Antibody Fv variants against a DUF3791 domain-containing protein

The target is a DUF3791 domain-containing protein from Bacillota.

Target sequence: METLNYNFTDSQKESCAVSLMRDAVEELSLREGISYEDALLRFTSSKVYEALFDYDTGIWRESPDYLLNLYDYCIS

Starting Fv, numbered sequentially along each chain: VH: QVQLVQSGAEVKKPGASVKVSCKAFGYTFTDYVIHWVRQAPGQGLEWVGWIAGGVLFSNYAQKFQGRVTMTRDTSISTAYMELSRLRSDDTAVYYCARVPFYKYAPKGFVYWGQGTMVTVSS VL: DIQMTQSPSSVSASVGDRVTIACRASQSISNNLNWYQQRPGKAPQLLIYAASKLGSGVPSRFSGSGSGTDFTLTINSLQPEDFATYYCQQLYGDTATFGGGTKLEIK

Structure prediction before any mutation:
Amino acid sequence: METLNYNFTDSQKESCAVSLMRDAVEELSLREGISYEDALLRFTSSKVYEALFDYDTGIWRESPDYLLNLYDYCIS
Amino acid sequence: QVQLVQSGAEVKKPGASVKVSCKAFGYTFTDYVIHWVRQAPGQGLEWVGWIAGGVLFSNYAQKFQGRVTMTRDTSISTAYMELSRLRSDDTAVYYCARVPFYKYAPKGFVYWGQGTMVTVSS
Amino acid sequence: DIQMTQSPSSVSASVGDRVTIACRASQSISNNLNWYQQRPGKAPQLLIYAASKLGSGVPSRFSGSGSGTDFTLTINSLQPEDFATYYCQQLYGDTATFGGGTKLEIK
């Protein structure tokens, strides 16, 4: 029963976005062979970081793989 | 089987807006980016911008910043480009083209829509 | 935005000729350079991607070379179907811009 979950609060969206970012940055760290801290610095310096926390973009609903794909597209 | 089908030709007056649609068939819309490219009669190709298929995230050429808005409706696999404050030099054929969402040396624009003629005249 | 300069703007040539078309980027784009062919009234068709790789179904008489800022499209032994307009395109980072085009005409 998921119909009541369509209207998320900003606090709920933030929690999703933070969790999503953590998972994507961890994967970036492993994929690139860099520290978590270095991966986080790269990610938070990108346009995708700003868009993730603009909840009207809808990025906060997506998977970590989707977020990392968006990041890769923007830095290629 | 991959196909991009665009909305029909439009005739507009200066100062108006136009919204062109690009409906996708034969692939998972949210896995791709849609680029928009225009071509004035007798002129070259001009890149307008792109929008992600799954999220509201886009980038516009500097020339169009402030006049173009790109949106999408994932429920009908359709991308939109709206251009406002039209001028006669916006008269062009407008194309959509898809690009894979990841990475990284993309293979260029393989699949294009058929084009939408937008004519801006007094 | 990265600027793409394409030359010449037009070329007259005969069937069987070899033609080269140049494209220059305003900053290094590594090998992120594509070439397109366009016939009148049609959408462009991909010829070359990643500076030198042939698109699917593209004849081997087409070749691309270059990296960084300077790129070349070469057409060996022109065929009647090759008379069209050619565009280079950078697809680097989050933008994509085209060169001004080169019209290839029959002499």

All structures and binding changes described here are computational predictions, not experimental observations.

(1) Heavy-chain V55L lengthens a CDR-H2 valine that rests against target I59, E62 and Y66. Carrying it, the binder is predicted to interact far more weakly than the incumbent, here the starting design. No reliable bound arrangement emerges, so a poor fit of the larger side chain is only an inference.

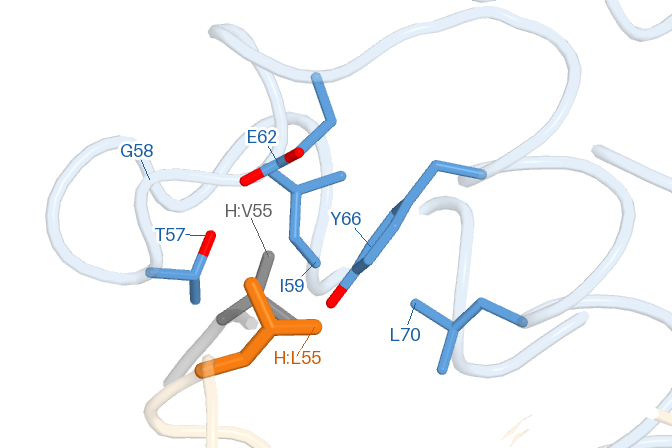
Heavy-chain V55L near target I59, E62 and Y66, with the old side chain gray, the new one orange and target residues blue. These views use one predicted model apiece and draw its polar contacts as dashes; the text goes by what most predictions agree on, which may be fewer bonds.

(2) Heavy-chain F57V shrinks a CDR-H2 residue that contacts target K47, V48, A51, I59, L70 and C74. Built from the incumbent, this variant is predicted to be much the weaker binder. Its placement is uncertain, but valine probably cannot span this largely nonpolar patch.

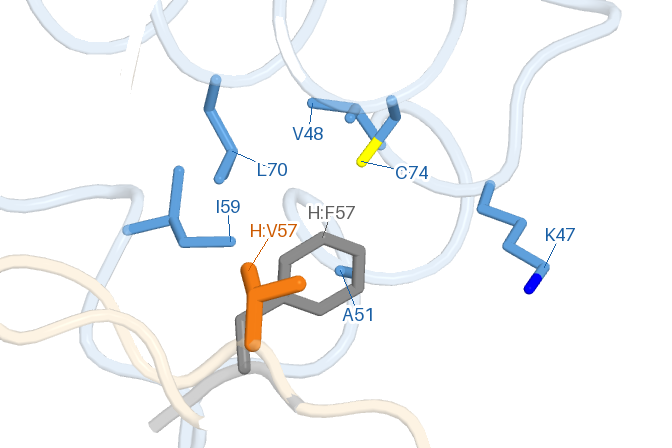
Heavy-chain F57V overlaid on the earlier pose, with target V48, I59 and L70.

(3) Heavy-chain F57Y adds a hydroxyl to the same ring, which lies among target V48, A51 and L70. For this variant, predicted binding strength falls sharply. The complex is not modelled with confidence; the patch may offer the hydroxyl neither room nor a hydrogen-bond partner.

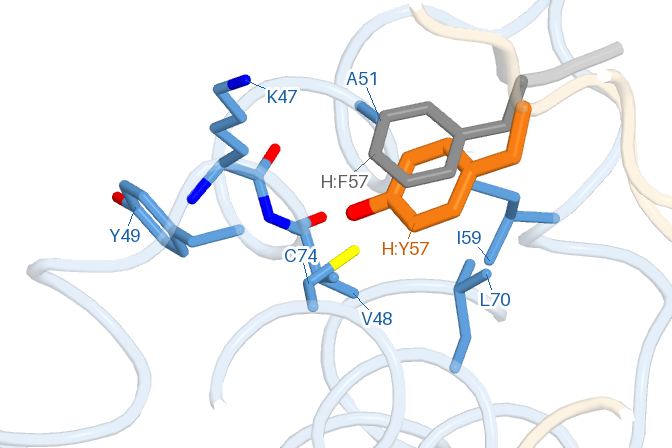
Heavy-chain F57Y overlaid on the earlier pose, with target V48, A51 and L70.

(4) Heavy-chain F101R replaces a CDR-H3 ring lying against target Y66, N69 and L70. With it, the binder is expected to bind less tightly. The new contacts cannot be assigned, though a charged group plausibly suits this partly hydrophobic helix face poorly.

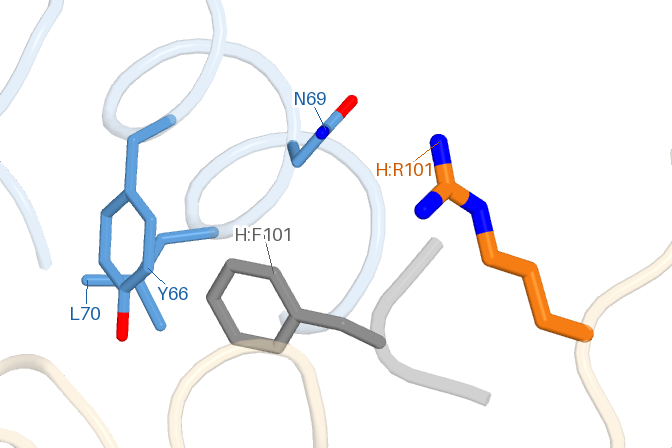
Heavy-chain F101R overlaid on the earlier pose, with target Y66, N69 and L70.

(5) Heavy-chain G54D puts an acid on a CDR-H2 glycine that grazes target E62 and Y66. Relative to the incumbent, it greatly weakens the predicted association. No dependable geometry results. Repulsion from target E62, crowding or loss of glycine's backbone freedom could each contribute.

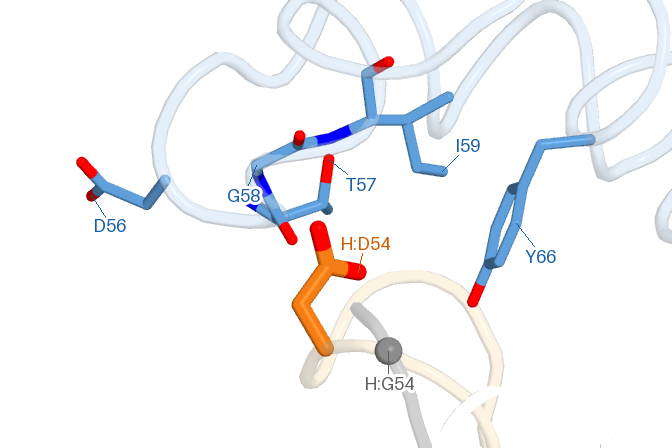
Heavy-chain G54D overlaid on the earlier pose, with target D56, I59 and Y66.

(6) Light-chain D94T changes a CDR-L3 aspartate that forms a salt bridge with target K47 and touches C74. Carrying it, the binder forms a weaker predicted interaction than the incumbent. The bound structure is uncertain, but neutral threonine cannot keep the ion pair, a likely cause.

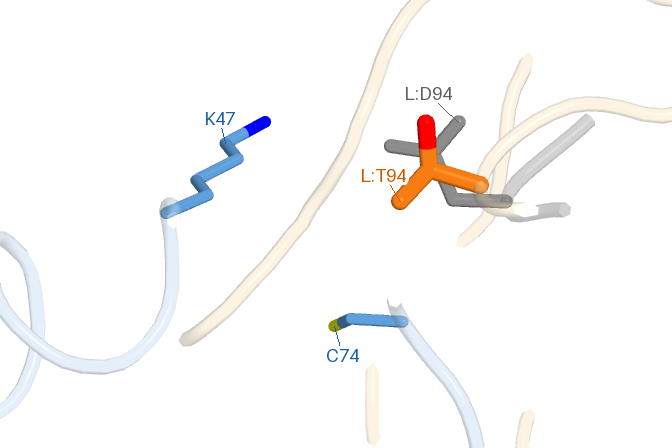
Light-chain D94T with target K47 and C74.

(7) Heavy-chain V55D places a charge where valine meets target I59, E62 and Y66. This variant is modelled as a far weaker binder than the incumbent. It has no trustworthy placement; a carboxylate would presumably shed water at a cost while approaching the like charge of target E62.

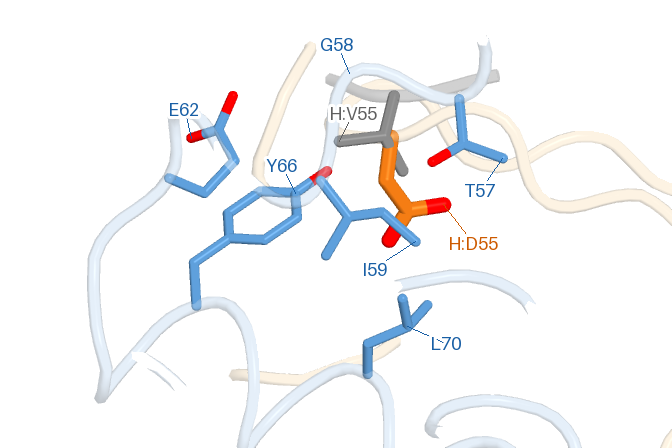
Heavy-chain V55D overlaid on the earlier pose, with target I59, E62 and Y66.

(8) Heavy-chain L56T alters a CDR-H2 leucine that leans on target T57 and shares a backbone hydrogen bond with it. The binder is now expected to bind less tightly. Its contacts are unresolved, but the shorter, β-branched threonine may lose packing or disturb the backbone pairing.

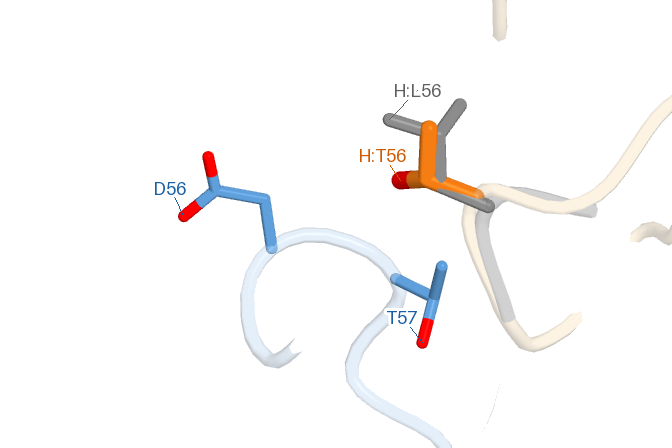
Heavy-chain L56T with target D56 and T57.

(9) Heavy-chain F57D substitutes an acid for the ring contacting target K47, V48, A51, I59, L70 and C74. Predicted binding strength declines, and no convincing complex is obtained. Lost hydrophobic packing is the likely cause, although the contacts do not explain why aspartate costs less than valine or tyrosine.

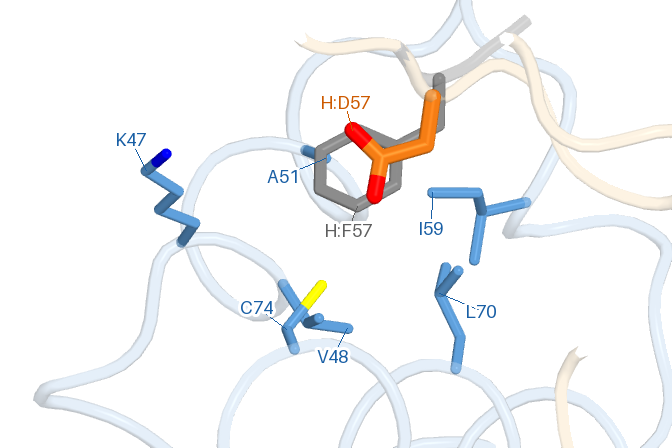
Heavy-chain F57D overlaid on the earlier pose, with target K47, V48 and L70.

(10) Light-chain L91A trims a CDR-L3 leucine that has no consistent contact with the target. The mutation greatly strengthens the predicted association, and this variant becomes the incumbent. The alanine only brushes target S76, too little to explain the gain. Removing bulk may let neighbouring loops settle more favorably.

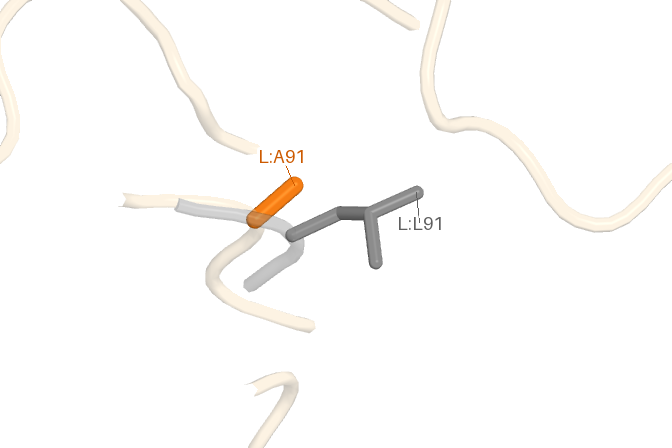
Light-chain L91A, with no target residue near enough to be drawn.

(11) Light-chain G93R adds a long side chain to a CDR-L3 glycine that, in the incumbent, lightly touches target Y73, C74, I75 and S76. Carrying it, the binder forms a stronger predicted interaction, and the mutation is kept. The arginine lies against target I75 and makes a backbone-to-backbone hydrogen bond with S76. The benefit probably reflects a closer fit to the target's C-terminal end.

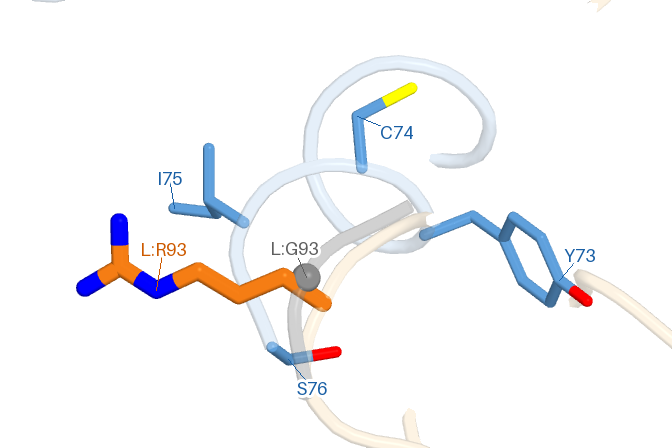
Light-chain G93R with target Y73, C74, I75 and S76.

(12) Heavy-chain K107E reverses the charge of a CDR-H3 lysine that rests on target Y73 and hydrogen-bonds to the backbone of Y73 and S76. Built from the incumbent, the variant is predicted to be much the weaker binder. Glutamate makes no lasting target contact. Light-chain R93 also loses its packing against target I75, and light-chain D94 its salt bridge to target K47, suggesting that the disturbance spreads.

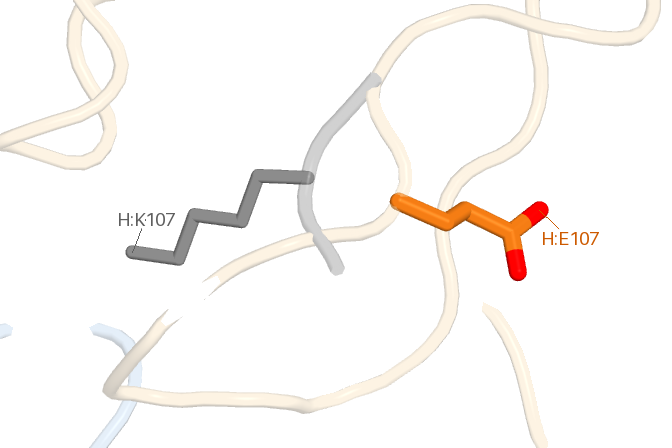
Heavy-chain K107E, with the earlier binder overlaid on the new pose and no target residue near enough to be drawn.

(13) Heavy-chain V55M introduces a long, flexible side chain where valine touches target I59, E62 and Y66. Computed binding strength drops steeply. Methionine reaches the same residues, but heavy-chain L56 no longer rests against target T57, so the extra length may displace the loop.

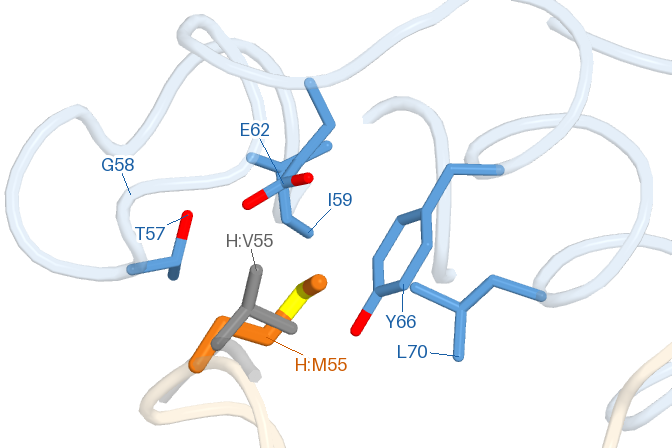
Heavy-chain V55M with target T57, I59, E62 and Y66.

(14) Heavy-chain K107M keeps a long side chain but removes the amine that bonds to the backbone of target Y73 and S76. With it, the binder is expected to bind far less tightly. Methionine has no stable hold on the target, and new contacts from heavy-chain Y102 to target N69 and light-chain R93 to target S76 do not compensate. Together with K107E, this suggests that the charged hydrogen-bond donor matters.

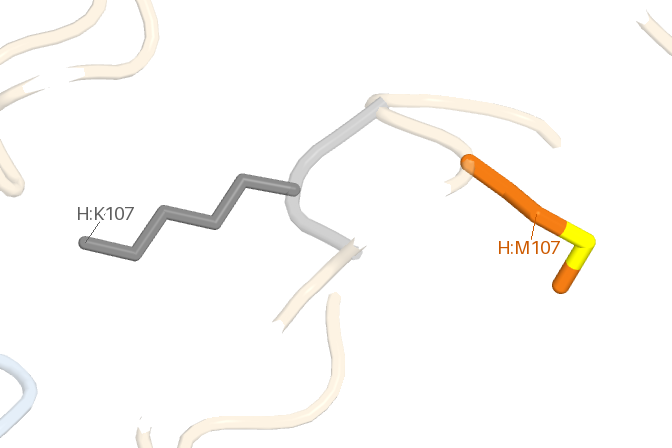
Heavy-chain K107M, with the earlier binder overlaid on the new pose and no target residue near enough to be drawn.

(15) Heavy-chain V55L recurs, now alongside both light-chain mutations, at the valine contacting target I59, E62 and Y66. Relative to the incumbent, it greatly weakens the predicted association. Leucine keeps those partners and adds target G58, so lost contacts are not the explanation. The site appears to prefer valine's compact shape.

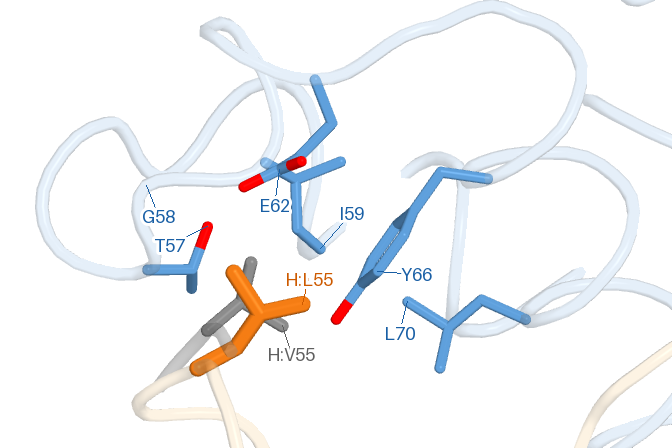
Heavy-chain V55L with target G58, I59, E62 and Y66.

(16) Heavy-chain A52V enlarges a CDR-H2 alanine in marginal contact with target Y66 and L70. The predicted interaction roughly matches that of the incumbent, which is retained. Valine meets target L70, and the backbone of heavy-chain T30 gains a hydrogen bond to target Y66. The extra bulk seems tolerated, but the added contacts bring no evident benefit.

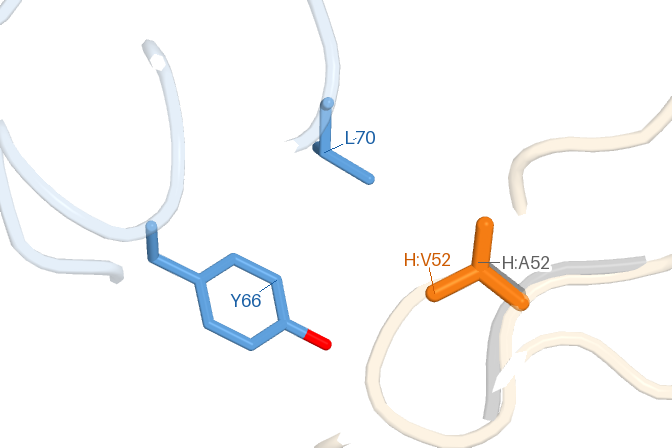
Heavy-chain A52V with target Y66 and L70.

(17) Heavy-chain F101L puts an aliphatic side chain in place of the ring now touching target Y66, N69, L70 and Y73. This variant is predicted to be the stronger binder and replaces the incumbent. Leucine keeps those contacts and adds a hydrogen bond from its backbone to target N69. Given the loss with arginine, the site probably needs hydrophobicity, and a smaller side chain may let the backbone approach.

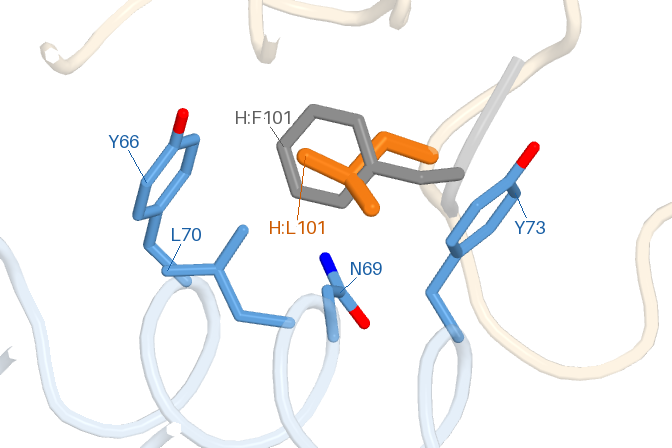
Heavy-chain F101L with target Y66, N69, L70 and Y73.

The best design overall combines light-chain L91A+G93R with heavy-chain F101L. It is predicted to bind far more strongly than the starting Fv, and its interface is modelled with confidence.

Final sequence: VH: QVQLVQSGAEVKKPGASVKVSCKAFGYTFTDYVIHWVRQAPGQGLEWVGWIAGGVLFSNYAQKFQGRVTMTRDTSISTAYMELSRLRSDDTAVYYCARVPLYKYAPKGFVYWGQGTMVTVSS VL: DIQMTQSPSSVSASVGDRVTIACRASQSISNNLNWYQQRPGKAPQLLIYAASKLGSGVPSRFSGSGSGTDFTLTINSLQPEDFATYYCQQAYRDTATFGGGTKLEIK

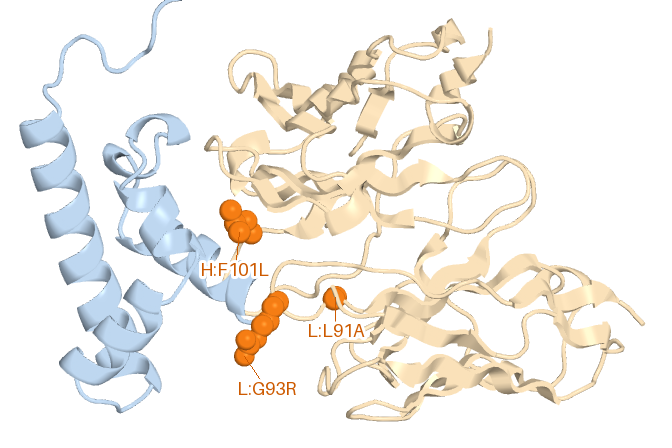
The final complex, with the target pale blue, the binder pale orange and side chains that differ from the start as orange spheres.

The predictions favor closely fitted hydrophobic side chains on the heavy chain: phenylalanine at 57 for the patch around target V48, I59 and L70, compact valine at 55, leucine at 56 beside target T57, and leucine at 101 along the helix bearing target Y66 and N69. Heavy-chain V33, H35, W50 and V99 surround target Y73, although no variant tests them.

Among polar contacts, the predictions favor lysine at heavy-chain 107 to bond with the backbone of target Y73, and aspartate at light-chain 94 to pair with target K47. They also favor arginine at light-chain 93, against target I75, and a small residue at light-chain 91. Changes to avoid are charges at heavy-chain 54, 55, 57 or 101, longer side chains at 55, a smaller or hydroxylated replacement at 57, and loss of the charge on heavy-chain K107 or light-chain D94.